The binder covers a largely helical surface of a putative PIN-family toxin from Katanobacteria, part of a toxin-antitoxin system. Exposed phenylalanines and aliphatic side chains make up much of this surface, with charged residues alongside.

Target sequence: MISATPGNPLNIVLDTNIIISSIFFGGNPEKIIRLTLKKKFNPYISPPIINETLEVLYKKFSFSKELLNQVDKKIKSNFQVVYPLEKIHVLKDEPDNRILETAVAGNCAIIVSGDKEMLKLKKYKNIRILTASEFLKETID

Starting binder, a 63-residue minibinder: GKKKKKKKEKRKRDLIKFLEKALARWKKAAENDGNDSMYSFIVKILQSALKESKKRLRKSFRD

Predicted complex (target, then binder):
């Protein structure tokens, strides 16, 4: 397994539920975000994933527009934002295709997701799809 | 009716308890892992969301 080092961290994508869980539910998603903040991983994100995250915060957690703007800015300053050019249609759930597109555009090694349809794919090109638990086990020795 | 209003109030109280638990975790993380600006930002947004949720609960009780 490839282990991340401070001088060459792995490029990763966190799906929306991992990002939300890292803030509100704890556990392995929280550990991943904390390691990312310590520069152990290079997180990549795209506008569709940002917008989905903001929509969840608005609808389920009652964030105000002002707070959503602050979150948007903070994500953009801590995640590498990419604008995928290739459209991918391999998954039935179109938002999941946006996750694949982001990982391709970011030259990412790993997508971290709890979504069963994403996990069934296991791999897209050279991009591995792992649960938060699997990701931590494989990347943290 | 009254049952629907009680259910909405319970959901608001549950959200408040949930945010309080998340805030406590992140405050502890900030103490243990240093004062990175992202840790303080997460604490700030949880504090703001908690304040807003408590305000909304108080308004629903007044109505």
């Amino acid at each position: 397994m490839i282990s991340a080092t401070p001088g060459n961290p792995l490029n990763i994508v966190l799906d929306t539920n991992i990002i939300i869980s890292s803030i509100f539910f704890g556990g392995n998603p929280e550990k991943i975000i904390r390691l990312t903040l310590k520069k152990k991983f290079n997180p990549y994100i795209s506008p569709p994933i940002i917008n989905e995250t903001l929509e969840v915060l608005y609808k389920k957690f009652s964030f105000s527009k002002e707070l959503l703007n602050q979150v948007d800015k903070k994500i953009k300053s801590n995640f590498q934002v990419v604008y995928p050019l290739e459209k991918i249609h391999v998954l039935k759930d179109e938002p999941d295709n946006r996750i694949l597109e982001t990982a391709v555009a970011g030259n990412c090694a790993i997508i971290v997701s709890g979504d069963k349809e994403m996990l069934k794919l296991k791999k897209y090109k050279n991009i591995r799809i792992l649960t938060a638990s699997e990701f931590l086990k494989e990347t943290i020795d | 009716g009254k049952k629907k209003k009680k259910k909405k109030e319970k959901r608001k109280r549950d959200l408040i308890k949930f945010l309080e638990k998340a805030l406590a975790r992140w405050k502890k993380a900030a103490e243990n892992d240093g004062n990175d600006s992202m840790y303080s930002f997460i604490v700030k947004i949880l504090q703001s969301a908690l304040k807003e949720s408590k305000k909304r609960l108080r308004k629903s009780f007044r109505d």

The binder's first helix lies against target F24, F25 and E30, its second reaches target L37, F63, L67 and K74, and the loop between them passes target R34. All structures and binding effects here come from computation, not experiment. Each variant is compared with the working design, the best one so far.

## Variant at position 19

True or false: with L to Y at position 19, the binder is predicted to hold the target less tightly than the starting design does.

False; predicted binding is roughly equal. In the first helix, L19 rests on target F24. Tyrosine keeps that contact, reaches target F61 and F63, and hydrogen bonds to the F61 backbone. Binder R56 also gains a hydrogen bond to the target S62 backbone. The added contacts bring no clear benefit, and L19 stays.

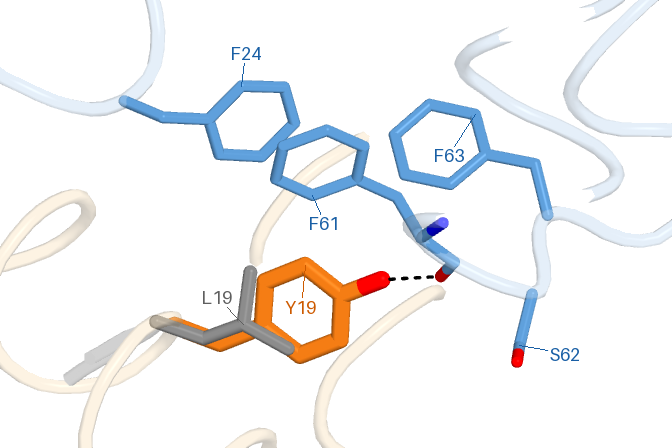
L to Y at position 19 near target F24, F61, S62 and F63, with the old side chain gray, the new one orange and target residues blue. Only one of the repeated predictions is pictured each time, with dashes for its possible hydrogen bonds; the text goes by what most predictions agree on, which may be fewer bonds.

## Variant at position 46

Is the binder improved by L to Q at position 46?

It appears not; predicted binding worsens. L46, in the second helix, leans on target F24. The glutamine variant cannot be placed reliably, so its contacts are unknown. A polar amide is probably a poor substitute for leucine against an aromatic ring. L46 stays.

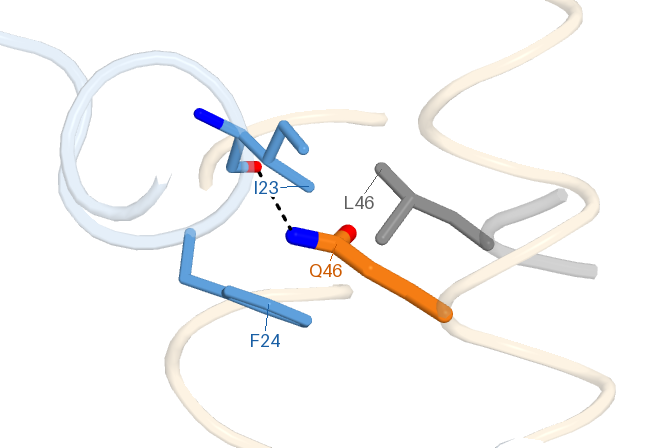
L to Q at position 46, with target I23 and F24.

## Variant at position 49

Does A to H at position 49 make a stronger binder, a weaker one, or no difference?

A stronger one, by prediction. The small A49 in the second helix touches only target F63. Histidine extends to target S62 and L67 as well and hydrogen bonds to the F61 backbone. Binder R56 bonds to the target S62 backbone, while binder I45 loses target V71. Histidine likely suits this spot because it can both fill space and pair with an exposed backbone group. H49 joins the working design.

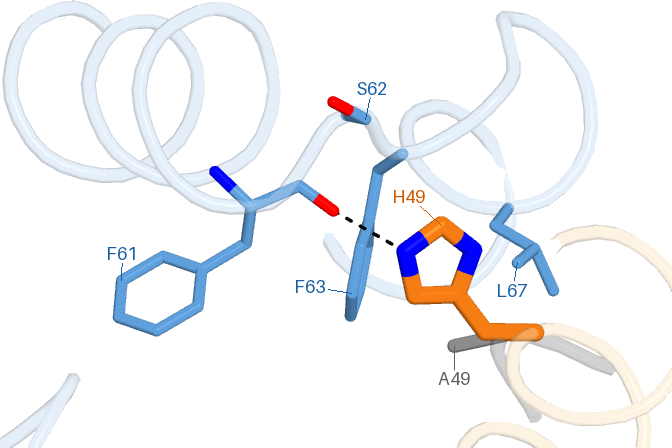
A to H at position 49, with target F61, S62, F63 and L67.

## Variant at position 25

Suppose you are deciding whether to order the variant with R to A at position 25. Should you expect better or worse binding than from the working design?

Worse; predicted binding drops. From the first helix, R25 hydrogen bonds to the target F24 backbone and lies against target F25. Alanine makes no lasting contact, presumably because it is too short to reach. R25 is retained.

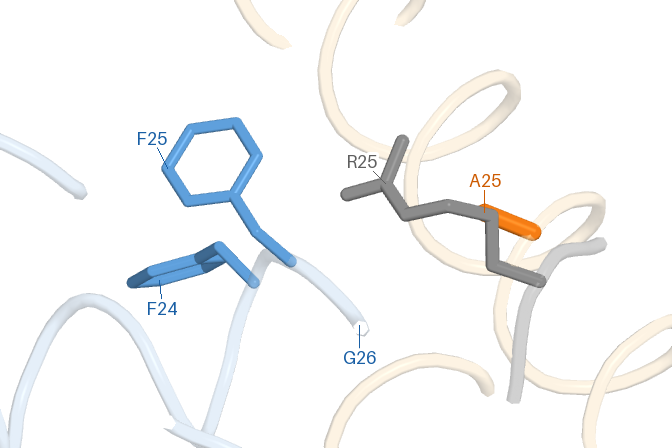
R to A at position 25, with target F24, F25 and G26.

## Variant at position 53

Does S to M at position 53 improve the fit to the target?

No, predicted binding is essentially unchanged. Neither serine nor methionine at this second-helix position engages the target consistently, so the added hydrophobic surface has no partner. Binder R56 loses its bond to the target S62 backbone without evident cost. S53 stays.

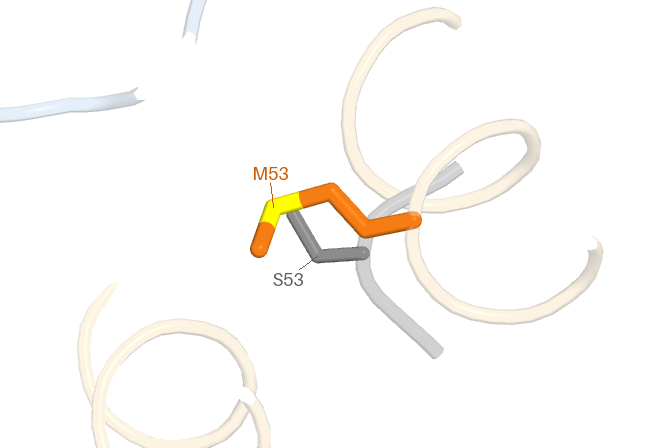
S to M at position 53, with no target residue close enough to draw.

## Variant at position 25

True or false: R to Q at position 25 is predicted to weaken binding relative to the working design.

False; the two are computed to bind about equally. Glutamine gives up arginine's backbone hydrogen bond and only brushes target F24, F25 and G26. Since glutamine is tolerated and alanine is not, a longer polar side chain may matter more than the charge or that particular bond. The working design keeps R25.

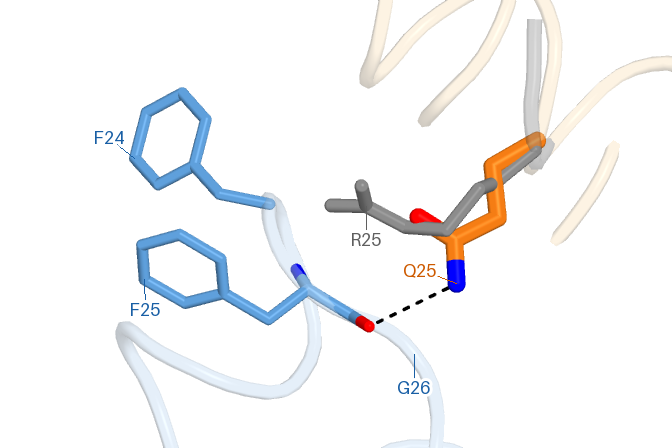
R to Q at position 25, with target F24, F25 and G26.

## Variant at position 49

Is the binder improved by H to F at position 49?

It appears not; modelled binding worsens. Phenylalanine settles against target F24 and F61, abandoning histidine's contacts with S62, F63 and L67. Its side chain cannot hydrogen bond to the F61 backbone, and binder R56 lets go of target S62. An aromatic ring without a polar group seems insufficient here, and H49 remains.

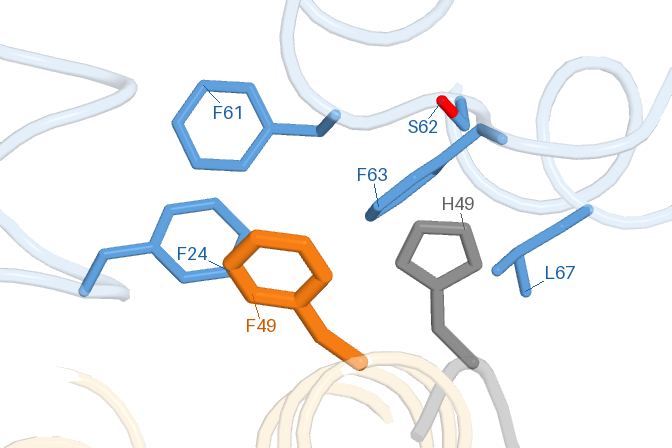
H to F at position 49, with target F24, F61, S62, F63 and L67.

## Variant at position 26

Sort W to F at position 26 into one of three bins: stronger binder, weaker binder, or no change.

Stronger binder, and by a large predicted margin. W26, in the first helix, contacts target I23 and E30 and hydrogen bonds to the I23 backbone. Phenylalanine forfeits the bond but keeps both neighbors and adds target F24. In the binder's loop, D36 now meets target R34 and forms a salt bridge with K38, while binder M38 trades target K74 for R34. The smaller ring may let this whole region seat better. F26 is carried forward.

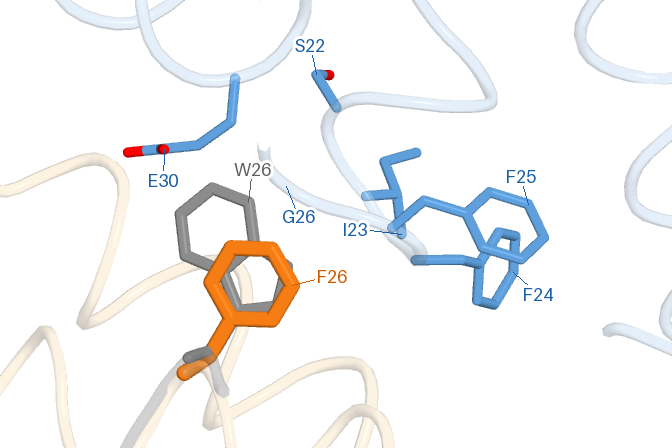
W to F at position 26, with target S22, I23, F24, F25, G26 and E30.

## Variant at position 18

If you ordered the variant with F to M at position 18, would you expect it to bind better or worse than the working design?

Worse; computed binding falls. Both side chains reach from the first helix to target F24, F25 and F61, but a flexible methionine probably fits these rings less well than another ring does. Elsewhere, binder F26 loses target F24, and binder D33 and D36 lose contacts with target K38 and R34, respectively, although binder M38 picks up target K74 and N78. F18 stays.

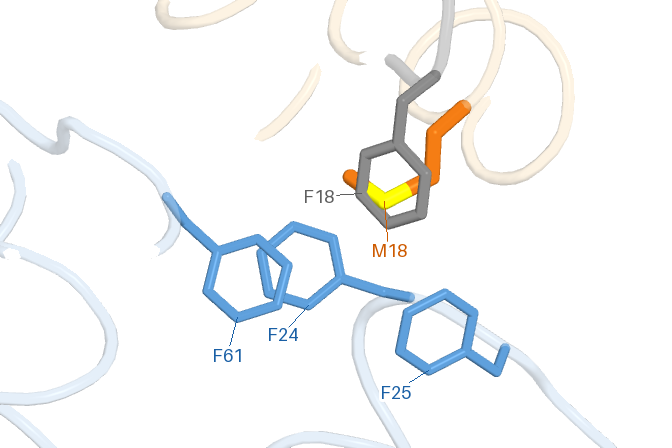
F to M at position 18, with target F24, F25 and F61.

## Variant at position 48

Does S to G at position 48 improve complementarity at the interface?

No, predicted binding is far worse. Serine and glycine both merely graze target L67, so the contacts do not explain the loss. One possibility is that glycine's flexible backbone destabilizes the second helix, which carries nearby I45, L46 and H49. S48 is retained.

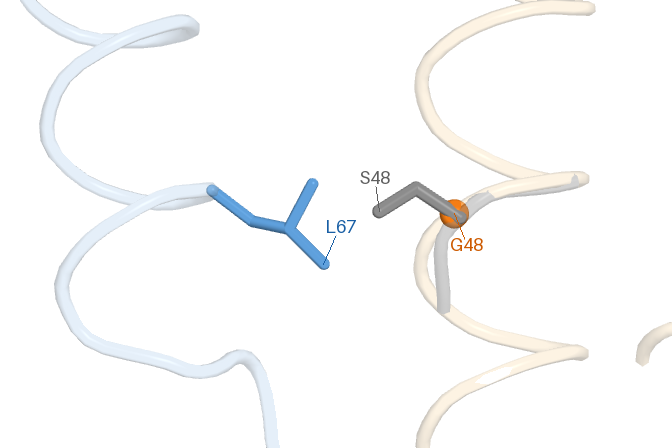
S to G at position 48, with target L67.

## Variant at position 38

True or false: the variant with M to Y at position 38 is predicted to bind less tightly than the working design.

False; it is predicted to bind more tightly. Early in the second helix, M38 lies against target E30, I33, R34 and L37. Tyrosine keeps all but E30 and reaches target S22, hydrogen bonding to both its side chain and its backbone. Binder D33 switches its salt bridge from target K38 to R34. A ring tipped with a hydroxyl seems well matched to a hydrophobic patch with a serine at its end. Y38 enters the working design.

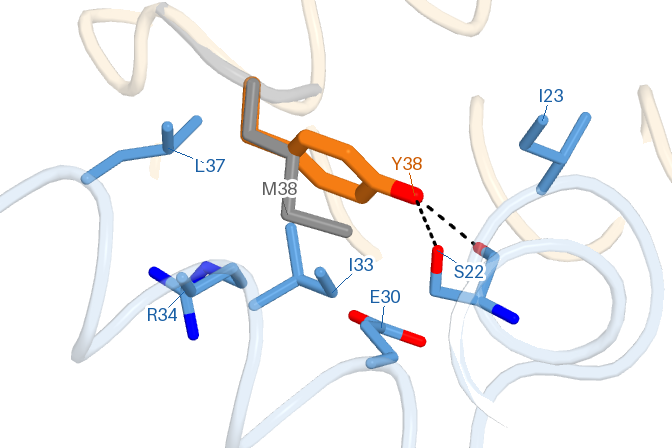
M to Y at position 38, with target S22, I23, E30, I33, R34 and L37.

## Variant at position 29

Is the binder improved by A to L at position 29?

It appears not; the prediction hardly changes. A29, in the first helix, has no regular partner on the target. Leucine reaches target E30, but an acidic residue likely offers it little hydrophobic reward. New contacts from binder F26 to target F25 and from binder D33 to target K38 do not tip the balance. A29 stays.

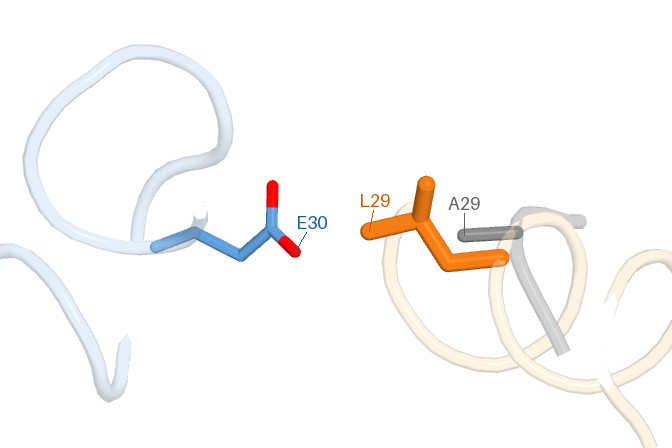
A to L at position 29, with target E30.

## Variant at position 12

Does K to L at position 12 give a stronger binder, a weaker binder, or no change?

No change is predicted. This part of the first helix makes no sustained contact with the target, whether it carries lysine or leucine. The bond from binder R56 to target S62 again disappears without apparent penalty, suggesting that it contributes little. K12 stays.

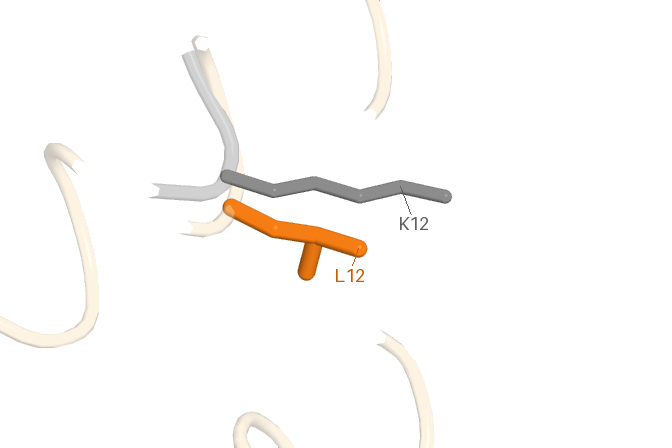
K to L at position 12, with no target residue close enough to draw.

## Variant at position 15

You are weighing an order for the variant with L to V at position 15. Is it likely to bind better or worse than the working design?

Worse; predicted binding declines. L15 lightly touches target F61 and S62, and the shorter valine loses even that. Binder A22 also loses target F24, and binder I45 loses target L67. Valine branches close to the backbone and favors helices less than leucine, so it may disturb how the first helix sits. L15 is kept.

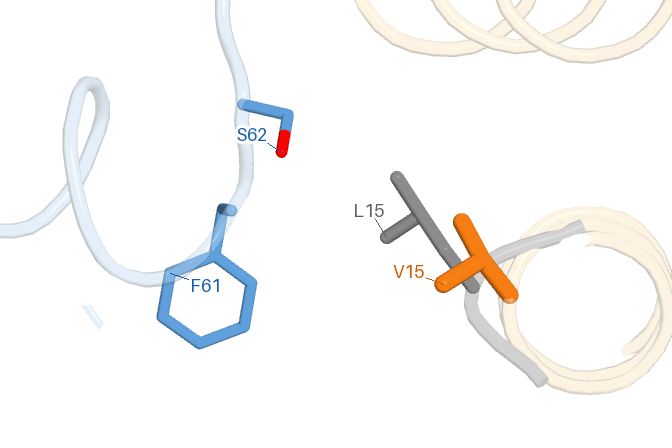
L to V at position 15, with target F61 and S62.

## Variant at position 13

Does R to K at position 13 improve the match with the target?

No, computed binding stays about the same. The substitution preserves the positive charge at a first-helix position where neither residue holds a contact with the target. R13 remains.

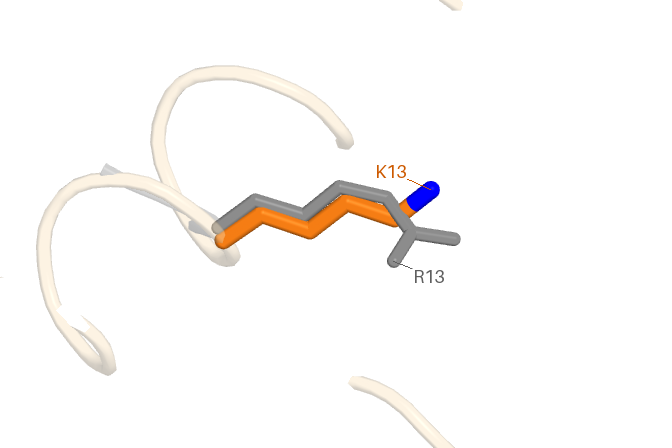
R to K at position 13, with no target residue close enough to draw.

## Variant at position 49

True or false: H to N at position 49 lowers predicted binding relative to the working design.

False; predicted binding is roughly equal. Asparagine loses touch with target S62 but preserves the hydrogen bond to the F61 backbone and the contacts with F63 and L67. Binder L15 settles onto target F61, and binder S48 replaces I45 against target L67. Histidine and asparagine share a backbone bond that alanine and phenylalanine lack, which suggests that this position rewards it. H49 stays.

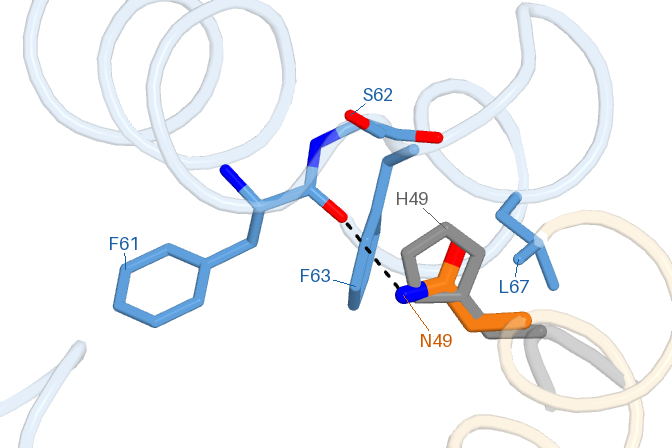
H to N at position 49, with target F61, S62, F63 and L67.

## Variant at position 46

Is the binder improved by L to W at position 46?

It appears not; predicted binding worsens sharply. Tryptophan keeps leucine's contact with target F24, adds I23 and hydrogen bonds to the I23 backbone. Binder Y38 gains target E30, and binder E52 bonds to target S64. However, binder A22 and F26 both lose target F24, and Y38 loses its bond to the target S22 side chain. The bulky ring probably crowds its neighbors out of place. L46 is retained.

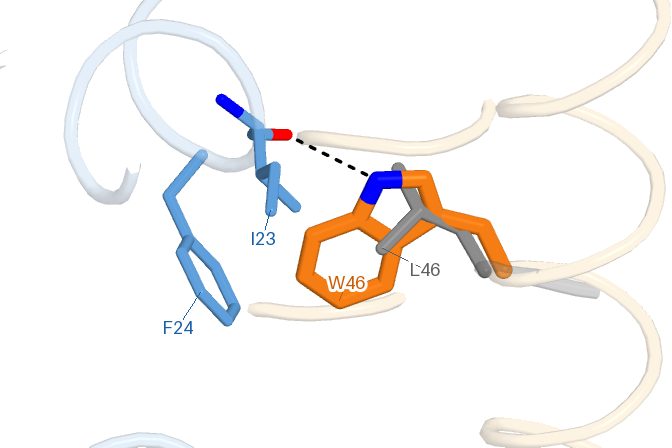
L to W at position 46, with target I23 and F24.

## What the target asks of a binder

The best design combines A to H at position 49, W to F at position 26 and M to Y at position 38. It is predicted to bind far better than the starting design, with a confidently modelled interface.

Final sequence: GKKKKKKKEKRKRDLIKFLEKALARFKKAAENDGNDSYYSFIVKILQSHLKESKKRLRKSFRD

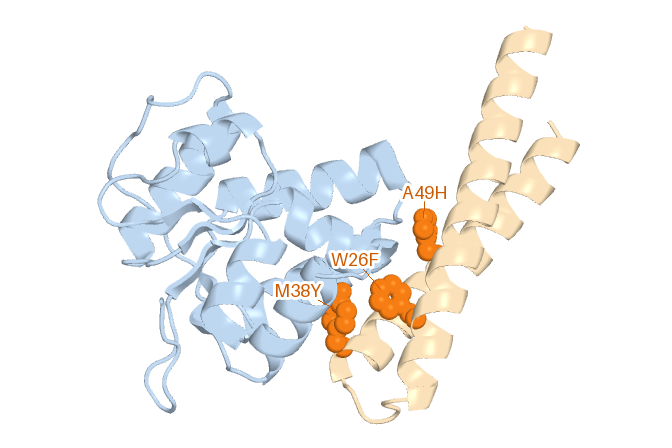
The final complex, with the target pale blue, the binder pale orange and side chains that differ from the start as orange spheres.

The predictions favor well-sized hydrophobic side chains around target F24, where binder F18, L19, A22, F26 and L46 gather. Phenylalanine is preferred to methionine at 18 and to tryptophan at 26. Leucine is preferred at 46 to both polar glutamine and bulky tryptophan.

Around this core, the models reward side chains that pack and hydrogen bond together: tyrosine at 38 for target S22, and histidine or asparagine at 49 for the target F61 backbone. Position 25 accepts arginine or glutamine but suffers with alanine. Binder D33 and D36 supply negative charge opposite target R34 and K38, and F41 and I45 cover the target helix bearing L67 and V71, though none of these binder residues was varied.

The predictions argue against glycine at 48 and valine at 15, even though both positions make only light contact. They show no gain from the substitutions at 12, 13, 29 and 53, and they favor an added contact only when it fits without displacing the packing around it.